The target is an ABC transporter substrate-binding protein, and the binder is a 63-residue minibinder.

Target sequence: MHRRSLIAAALAGLPLAAARSQDFPTRPVRVVVGFPPGGGTDLVARPLAQKVQGIFGQSVVVDNRAGANGSVGLEVVAKSPPDGYTIGHVNSSVVVTNPLLYKNLAVNVERDLVPVCTVADSAVVLAVPADLPARDLRELVALAKVKPGQLNFGSGGLGSVDHLSFEVLKRQTGVEFLHVPYRGGGPALNDMIGGRVQLMISSYGMYKGQVDAGRVRIVAVLAPERHPALPDVPTGVEQGWPDLIVPAWQGIVAPAQTPAAILDKVEAAYRSALADPEVKALLISLGYFPIFRGQKDAARMIRDETVRWGTIIRELGIQLD

Starting binder sequence: MDDLYLTREQAIERVKDALDAGDPLAALIFGQKAEEIGFKDFDEEEDPEYQELMLKAVDARFG

Modelled complex:
């Protein structure tokens, strides 16, 4: 018997229109995560849920509903009563790029969901072999322009975050690499170590072991601010490309029509939870930036990213279903 | 060459070893890093044994 199943059944029996914002929450809150336990999204969700539980005085239970790169879990949230007792912990792929890459999703994010906040940013970094004669992004761009079509960019596959990040790099800098898609980042990284791949773009965590071993160099962070673990690696912005930013974040969503007062309480609880130094330290150790954005800023960010990625994905003609 | 580009057998062993040592956070950090890289020969999201072990690590750390 699962405690989560009993809690979910209890929540289903309450009237939607009678949700009293001053009393919220009066029973357990379910946080749906569309990825397996122990993955990167889950590892951000759980310490926050623990702190929010303390703030709410009610259980806050993570419910993993993996499938379709997070979209199965998103559908559970979207179809739940808009009363605050089922909310979603999502990443930016789930709410921004999946709707653009897949035509057959059951959820319309703009219609069916509202953002409550963001709680963690991650950044992709540009990685090159340590022996590549390019020590920073400016030198990499110069090298690529002298050798058009002669350098290989390895990705985890078409439409992956890696691939889409490269399309941002290409549009901002004019570089021309040959895209070699792999079945995941691991095979691409092996080929970079073997000399067949000259550029990869992913989280720093993927490269940390090879950076420590002196086989890989990070030449840029594609975020507004430097990565905490890479204080000596400038951003693309610092190196002269103000739009070379690939946003990647995690946040909280609720069903559309959730009352504003309930959204405000959820937002406030997550803001307080993220301010906790122990939570921040854990997120940083996992490679995330604990950056909070409230409802208005999160909604603006999602809208702006949907336009930007929509343009790129349409130009590429990618459809994954 | 890459300690974290692993087979299924190696991944299962690493998670079990960390749990046996009483260090569920080490299991979770390992899992997150290895999953970012991907595995040589299995899809961890669809593997019941791997998922049960990761859930055990989650419960030990956060339960």
């Amino acid at each position: 018997m699962h405690r989560r199943s009993l809690i979910a059944a209890a929540l289903a029996g309450l009237p939607l229109a009678a949700a009293r914002s001053q009393d919220f929450p009066t029973r357990p809150v379910r946080v749906v995560v569309g990825f397996p336990p122990g993955g990167g999204t889950d590892l951000v969700a759980r310490p926050l849920a623990q702190k929010v539980q303390g703030i709410f005085g009610q259980s806050v239970v993570v419910d993993n509903r993996a499938g379709a790169n997070g979209s199965v879990g998103l559908e559970v949230v979207a179809k739940s009563p808009p009363d605050g007792y089922t909310i979603g912990h999502v990443n930016s792929s789930v709410v921004v790029t999946n709707p653009l890459l897949y035509k057959n999703l059951a959820v319309n994010v703009e219609r069916d969901l509202v953002p409550v906040c963001t709680v963690a940013d991650s950044a992709v970094v540009l990685a090159v072999p340590a022996d590549l004669p390019a020590r920073d992004l400016r030198e990499l761009v110069a090298l690529a322009k002298v050798k058009p079509g002669q350098l290989n960019f390895g990705s985890g596959g078409l439409g992956s975050v890696d691939h889409l990040s490269f399309e941002v790099l290409k549009r901002q800098t004019g570089v021309e690499f040959l895209h070699v898609p792999y079945r995941g980042g691991g095979p691409a990284l092996n080929d970079m170590i073997g000399g067949r791949v000259q550029l990869m773009i992913s989280s720093y965590g993927m490269y940390k072991g090879q950076v420590d071993a002196g086989r890989v160099r990070i030449v840029a962070v594609l975020a507004p601010e430097r990565h905490p673990a890479l204080p000596d690696v400038p951003t693309g912005v610092e190196q002269g490309w103000p739009d070379l930013i690939v946003p990647a974040w995690q946040g909280i969503v609720a069903p559309a029509q959730t009352p504003a007062a309930i959204l405000d309480k959820v937002e406030a609880a997550y803001r307080s939870a993220l301010a906790d130094p122990e939570v921040k330290a854990l997120l940083i150790s996992l490679g995330y930036f604990p950056i909070f954005r409230g409802q208005k800023d999160a909604a603006r960010m999602i809208r702006d990213e949907t336009v930007r990625w929509g343009t790129i994905i349409r130009e590429l003609g990618i459809q994954l279903d | 060459m890459d300690d974290l580009y692993l087979t299924r057998e190696q991944a299962i062993e690493r998670v079990k070893d960390a749990l046996d040592a009483g260090d569920p956070l080490a299991a979770l950090i390992f899992g997150q890093k290895a999953e970012e890289i991907g595995f040589k020969d299995f899809d961890e999201e669809e593997d019941p044994e791997y998922q049960e072990l990761m859930l055990k690590a989650v419960d030990a750390r956060f339960g």

The site on the target includes a loop rich in proline and glycine, from Pro36 to Gly39, and the adjoining helix bearing Leu43, Arg46 and Pro47. Other helices contribute Gly186, Pro187, Met206, Leu282 and Leu286, and a strand supplies Ser203. All the structures and binding effects here are computed, and none has been measured. Each variant edits the running best, initially the starting binder, and is compared with it.

What consequence does Arg61Tyr have for binding? Predicted binding becomes stronger, and the edit is kept. On the binder's third helix, both side chains only graze the target's Leu282. Elsewhere, binder Glu36 gains a hydrogen bond to the backbone of target Met206, while binder Met1 leaves target Arg215. The benefit may be indirect, since the local contact does not explain it.

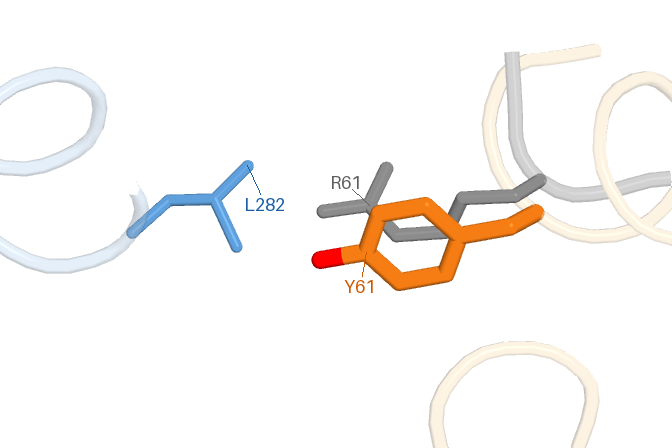
Arg61Tyr beside target Leu282, with the old side chain gray, the new one orange and target residues blue. Dashes in these pictures mark polar contacts in a single prediction; the text counts only contacts that most of the models share.

Does Ile37Gln leave binding unchanged? No, predicted binding goes down, so isoleucine stays. Both residues, on the second helix, form a backbone-to-backbone hydrogen bond with target Gly186 and rest against target Met206. Glutamine also packs against Gly186, so no lost contact accounts for the decline.

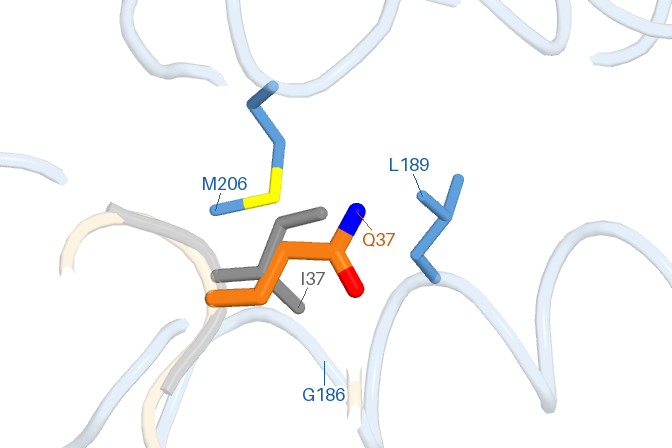
Ile37Gln with target Gly186, Leu189 and Met206.

Is the Val58Glu variant a weaker or stronger partner? Much weaker, the prediction suggests, and it is dropped. Valine, on the third helix, lies against target Arg46. Glutamate might seem a natural partner for arginine, yet the variant cannot be placed reliably on the target. The position probably needs compact, nonpolar packing more than an opposite charge.

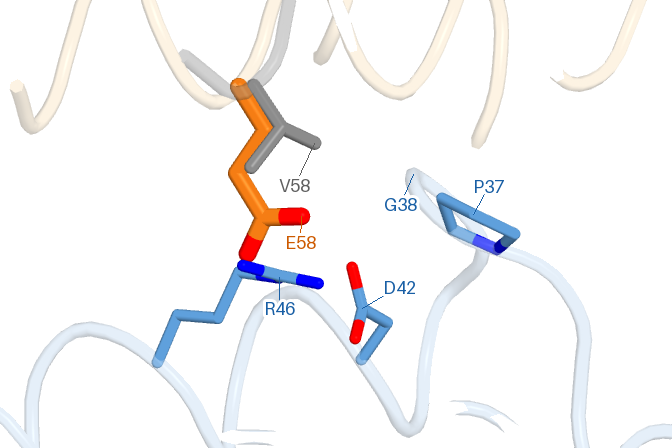
Val58Glu, laid onto the earlier design's pose, with target Pro37, Gly38, Asp42 and Arg46.

What does Gln51Ile do to binding? It severely impairs predicted binding and is discarded. Glutamine, also on the third helix, lies against target Pro36 and Pro37, whereas isoleucine leaves the binding mode uncertain. Prolines offer a nonpolar surface, but a side chain that branches near its backbone may fit them less well than flexible glutamine.

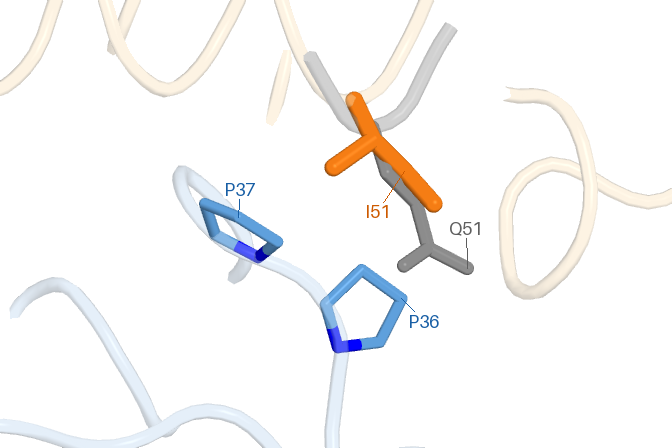
Gln51Ile with target Pro36 and Pro37.

Weaker or stronger: the binder with Tyr5Thr? Far weaker, as computed, so tyrosine stays. From a loop near the binder's start, it covers target Gly186, Pro187 and Asn190. With threonine, no dependable complex emerges. Aromatic rings sit well on proline and glycine, and threonine is probably too short to do that job.

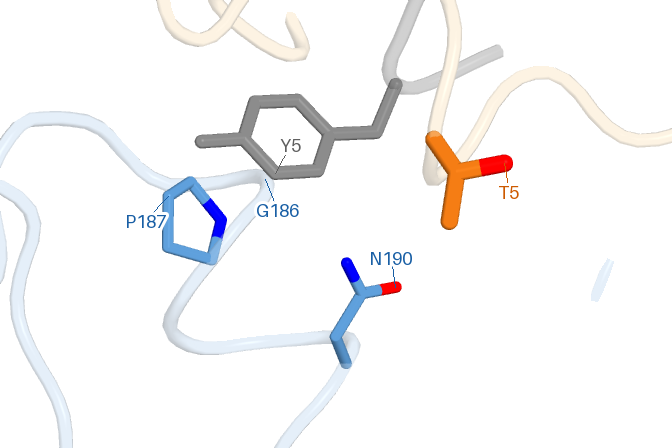
Tyr5Thr with target Gly186, Pro187 and Asn190.

What follows for binding from Phe62Tyr? Predicted binding becomes much weaker, and the edit is left behind. Phenylalanine, on the third helix, nestles against target Arg46, Pro47 and Leu282, while its backbone forms a hydrogen bond with target Gln50. Tyrosine adds only a hydroxyl, yet the placement becomes unreliable. That group may lack room or a polar partner here.

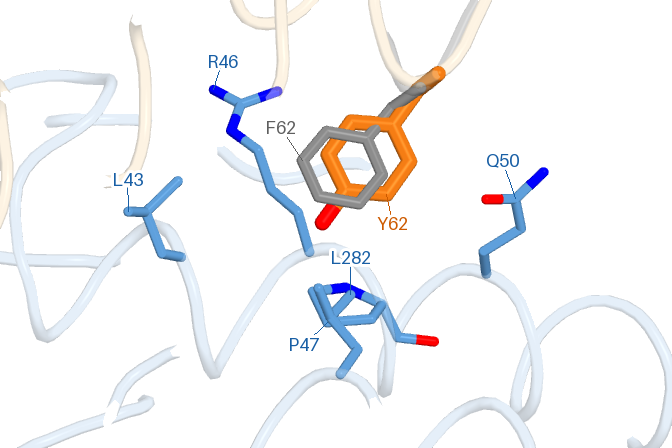
Phe62Tyr with target Leu43, Arg46, Pro47, Gln50 and Leu282.

Is binding the same after Lys33Arg? No, predicted binding goes up, and this becomes the running best. Lysine, on the second helix, only brushes target Gly205 and Lys208. Arginine packs against Lys208, despite bringing positive charges close together. The added packing may outweigh the repulsion.

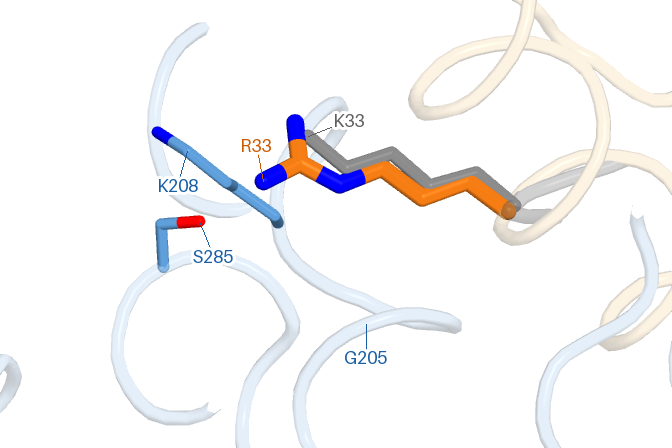
Lys33Arg with target Gly205, Lys208 and Ser285.

Does Gln32Arg/Glu35Trp/Glu36Arg make a weaker or stronger partner? A much weaker one, by prediction, and none of the edits is kept. On the second helix, Gln32 lies against target Leu43, Glu35 forms a hydrogen bond with the backbone of target Gly40, and Glu36 forms one with target Ser203. The variant has no trustworthy placement. Added bulk, reversed charge or lost hydrogen bonds could be responsible, but no single edit can be blamed.

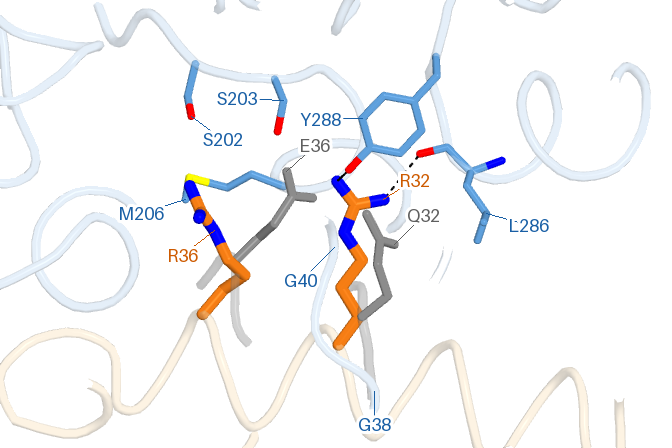
Gln32Arg and Glu36Arg with target Gly38, Gly40, Ser202, Ser203, Met206, Leu286 and Tyr288.

How does Ile29Tyr affect binding? It leaves predicted binding about the same, so the running best stands. Isoleucine, on the second helix, hardly reaches target Leu286. Tyrosine packs against it and forms a hydrogen bond with target Ser285, while binder Glu36 gains contact with target Met206. Extra contacts, then, need not bring a net benefit.

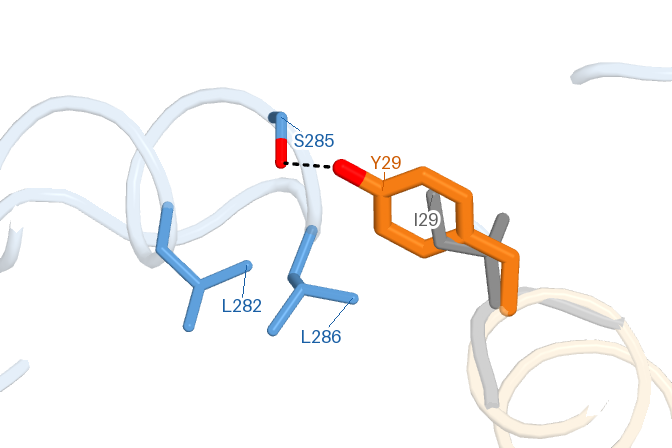
Ile29Tyr with target Leu282, Ser285 and Leu286.

Stronger or weaker: the binder with Tyr5Trp? Neither, to any clear degree, in the prediction, and tyrosine stays. In the running best, this loop residue covers target Gly186 and Pro187. Tryptophan covers both and reaches target Asn190 too. Taken with the threonine result, this suggests that a broad aromatic face matters and that either ring can supply it.

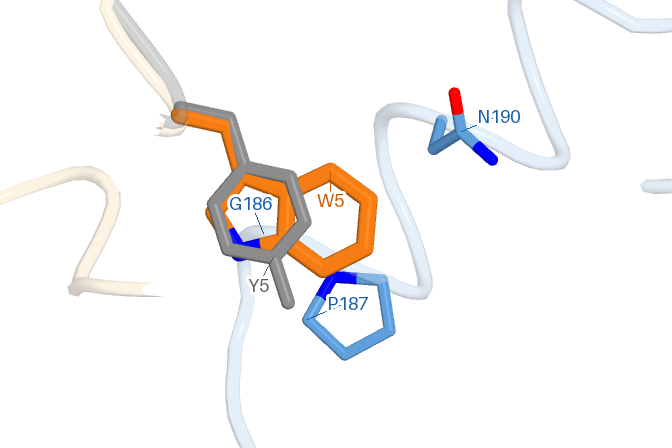
Tyr5Trp with target Gly186, Pro187 and Asn190.

What consequence does Glu35Phe/Ile37Leu/Met54Tyr have? Computed binding becomes far weaker, and the set is dropped. Beforehand, Glu35 bonds to the backbone of target Gly40, Ile37 engages target Gly186 and Met206, and Met54, on the third helix, rests on target Pro37. Afterward, the binding mode is uncertain. The new rings may crowd the target's glycine-rich loop, though the effects of the edits cannot be separated.

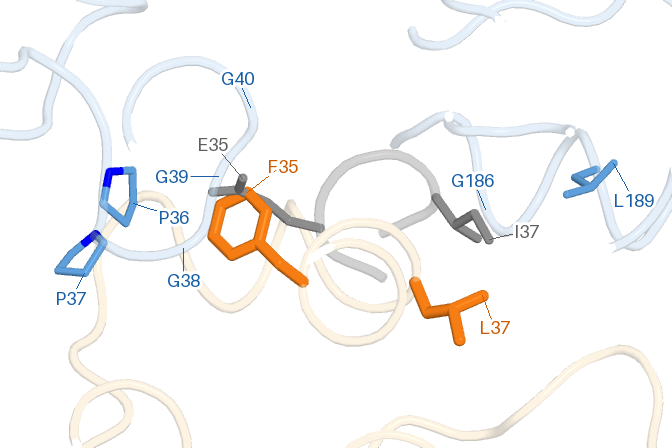
Glu35Phe and Ile37Leu with target Pro36, Pro37, Gly38, Gly39, Gly40, Gly186 and Leu189.

Does Gln32Met leave binding unchanged? No, predicted binding goes up, and the edit is carried forward. Glutamine packs against target Leu43, while methionine extends that contact to target Gly40 and Leu286. A flexible, nonpolar side chain plausibly suits the space between these leucines. The gain comes even though binder Glu35 loses its hydrogen bond to Gly40, so that bond appears dispensable.

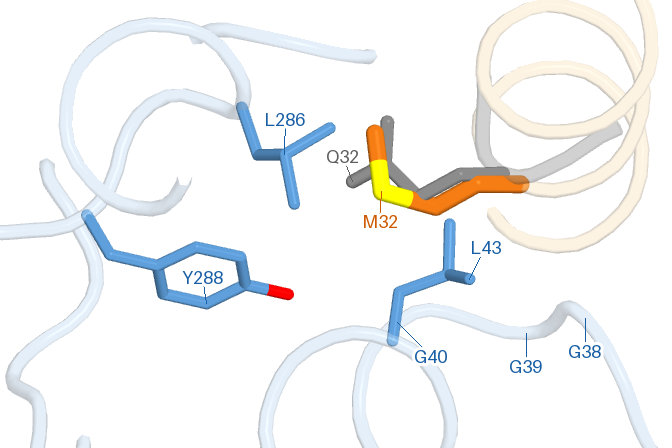
Gln32Met with target Gly38, Gly39, Gly40, Leu43, Leu286 and Tyr288.

Is the Ile29Tyr/Ile37Gln/Glu44Val variant a weaker or stronger partner? Stronger, the prediction suggests, and all three edits enter the running best. Tyr29 packs against target Leu286, which isoleucine only skims. Gln37 keeps the backbone bond to target Gly186 and the contact with target Met206, adding packing against the former and a hydrogen bond to the latter's backbone. Val44, in a loop, rests on target Pro36, as glutamate does. Meanwhile, binder Glu36 loses contact with target Gly205.

On earlier designs, Ile29Tyr alone is neutral and Ile37Gln alone is unfavorable. The difference could lie in glutamine's new hydrogen bond, valine's nonpolar surface against proline, or the edits adopted in between, so the credit belongs to the combination.

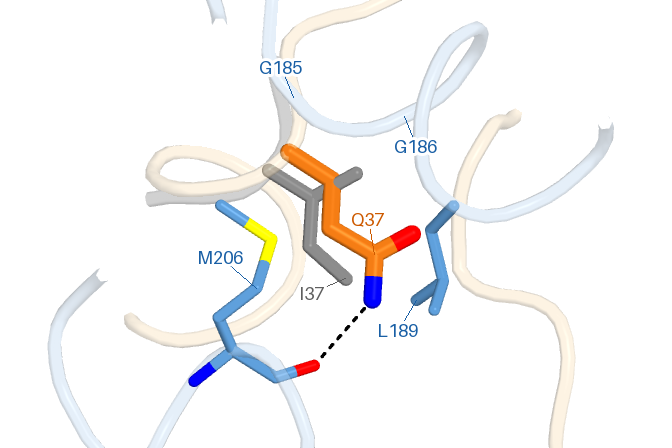
Ile37Gln with target Gly185, Gly186, Leu189 and Met206.

What does Glu45Arg do to binding? It greatly impairs predicted binding and is discarded. Glutamate, in the loop before the third helix, lies against target Pro36 and Gly67. With arginine, the binder cannot be positioned with any certainty. Neither partner is charged, so no broken salt bridge explains this, but the longer, positive side chain may fit poorly between the target's loops.

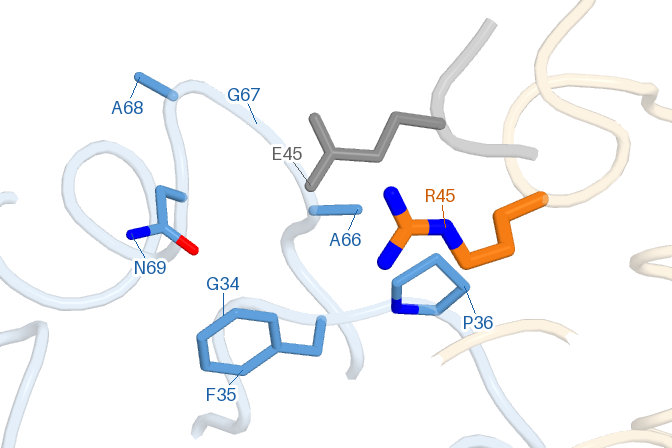
Glu45Arg, laid onto the earlier design's pose, with target Gly34, Phe35, Pro36, Ala66, Gly67, Ala68 and Asn69.

Weaker or stronger: the binder with Leu25Met? Neither, as modelled, so leucine stays. On the second helix, leucine grazes target Leu282, and methionine just as lightly touches both Leu282 and Leu286. Binder Glu36 loses its hydrogen bond to target Ser203 with little net effect. This position seems peripheral.

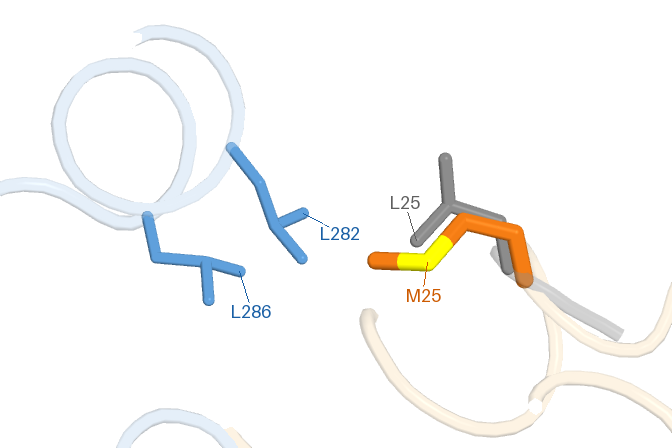
Leu25Met with target Leu282 and Leu286.

The best design overall carries Ile29Tyr/Gln32Met/Lys33Arg/Ile37Gln/Glu44Val/Arg61Tyr. Its predicted binding is far better than the starting binder's, and its interface is modelled with confidence. In this complex, binder Arg33 rests against target Gly205, and binder Asp2 forms a salt bridge with target Arg215.

Final binder sequence: MDDLYLTREQAIERVKDALDAGDPLAALYFGMRAEEQGFKDFDVEEDPEYQELMLKAVDAYFG

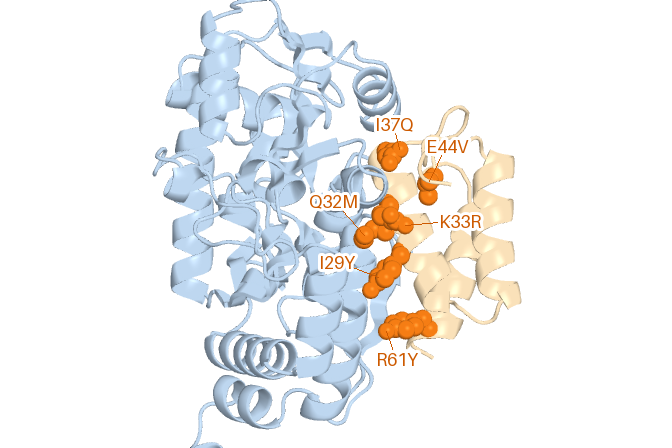
The whole final complex, with the target pale blue, the binder pale orange and side chains that differ from the start as orange spheres.

What, then, does this target want from a binder? The predictions favor close packing by side chains of the right shape. That means an aromatic ring at binder position 5 over target Gly186 and Pro187, flexible, nonpolar methionine at 32 against target Leu43 and Leu286, and compact valine at 58 with phenylalanine at 62 around target Arg46. They also favor keeping binder Glu45 and Gln51 beside the target's proline loop, and preserving the backbone bond from position 37 to target Gly186. Arginine at 33 and tyrosine at 61 each help, while Tyr29, Gln37 and Val44 are supported only together.

The predictions argue against threonine at binder position 5, arginine at 45, isoleucine at 51, glutamate at 58 and tyrosine at 62, and against introducing several bulky side chains at once near the target's glycine-rich loop.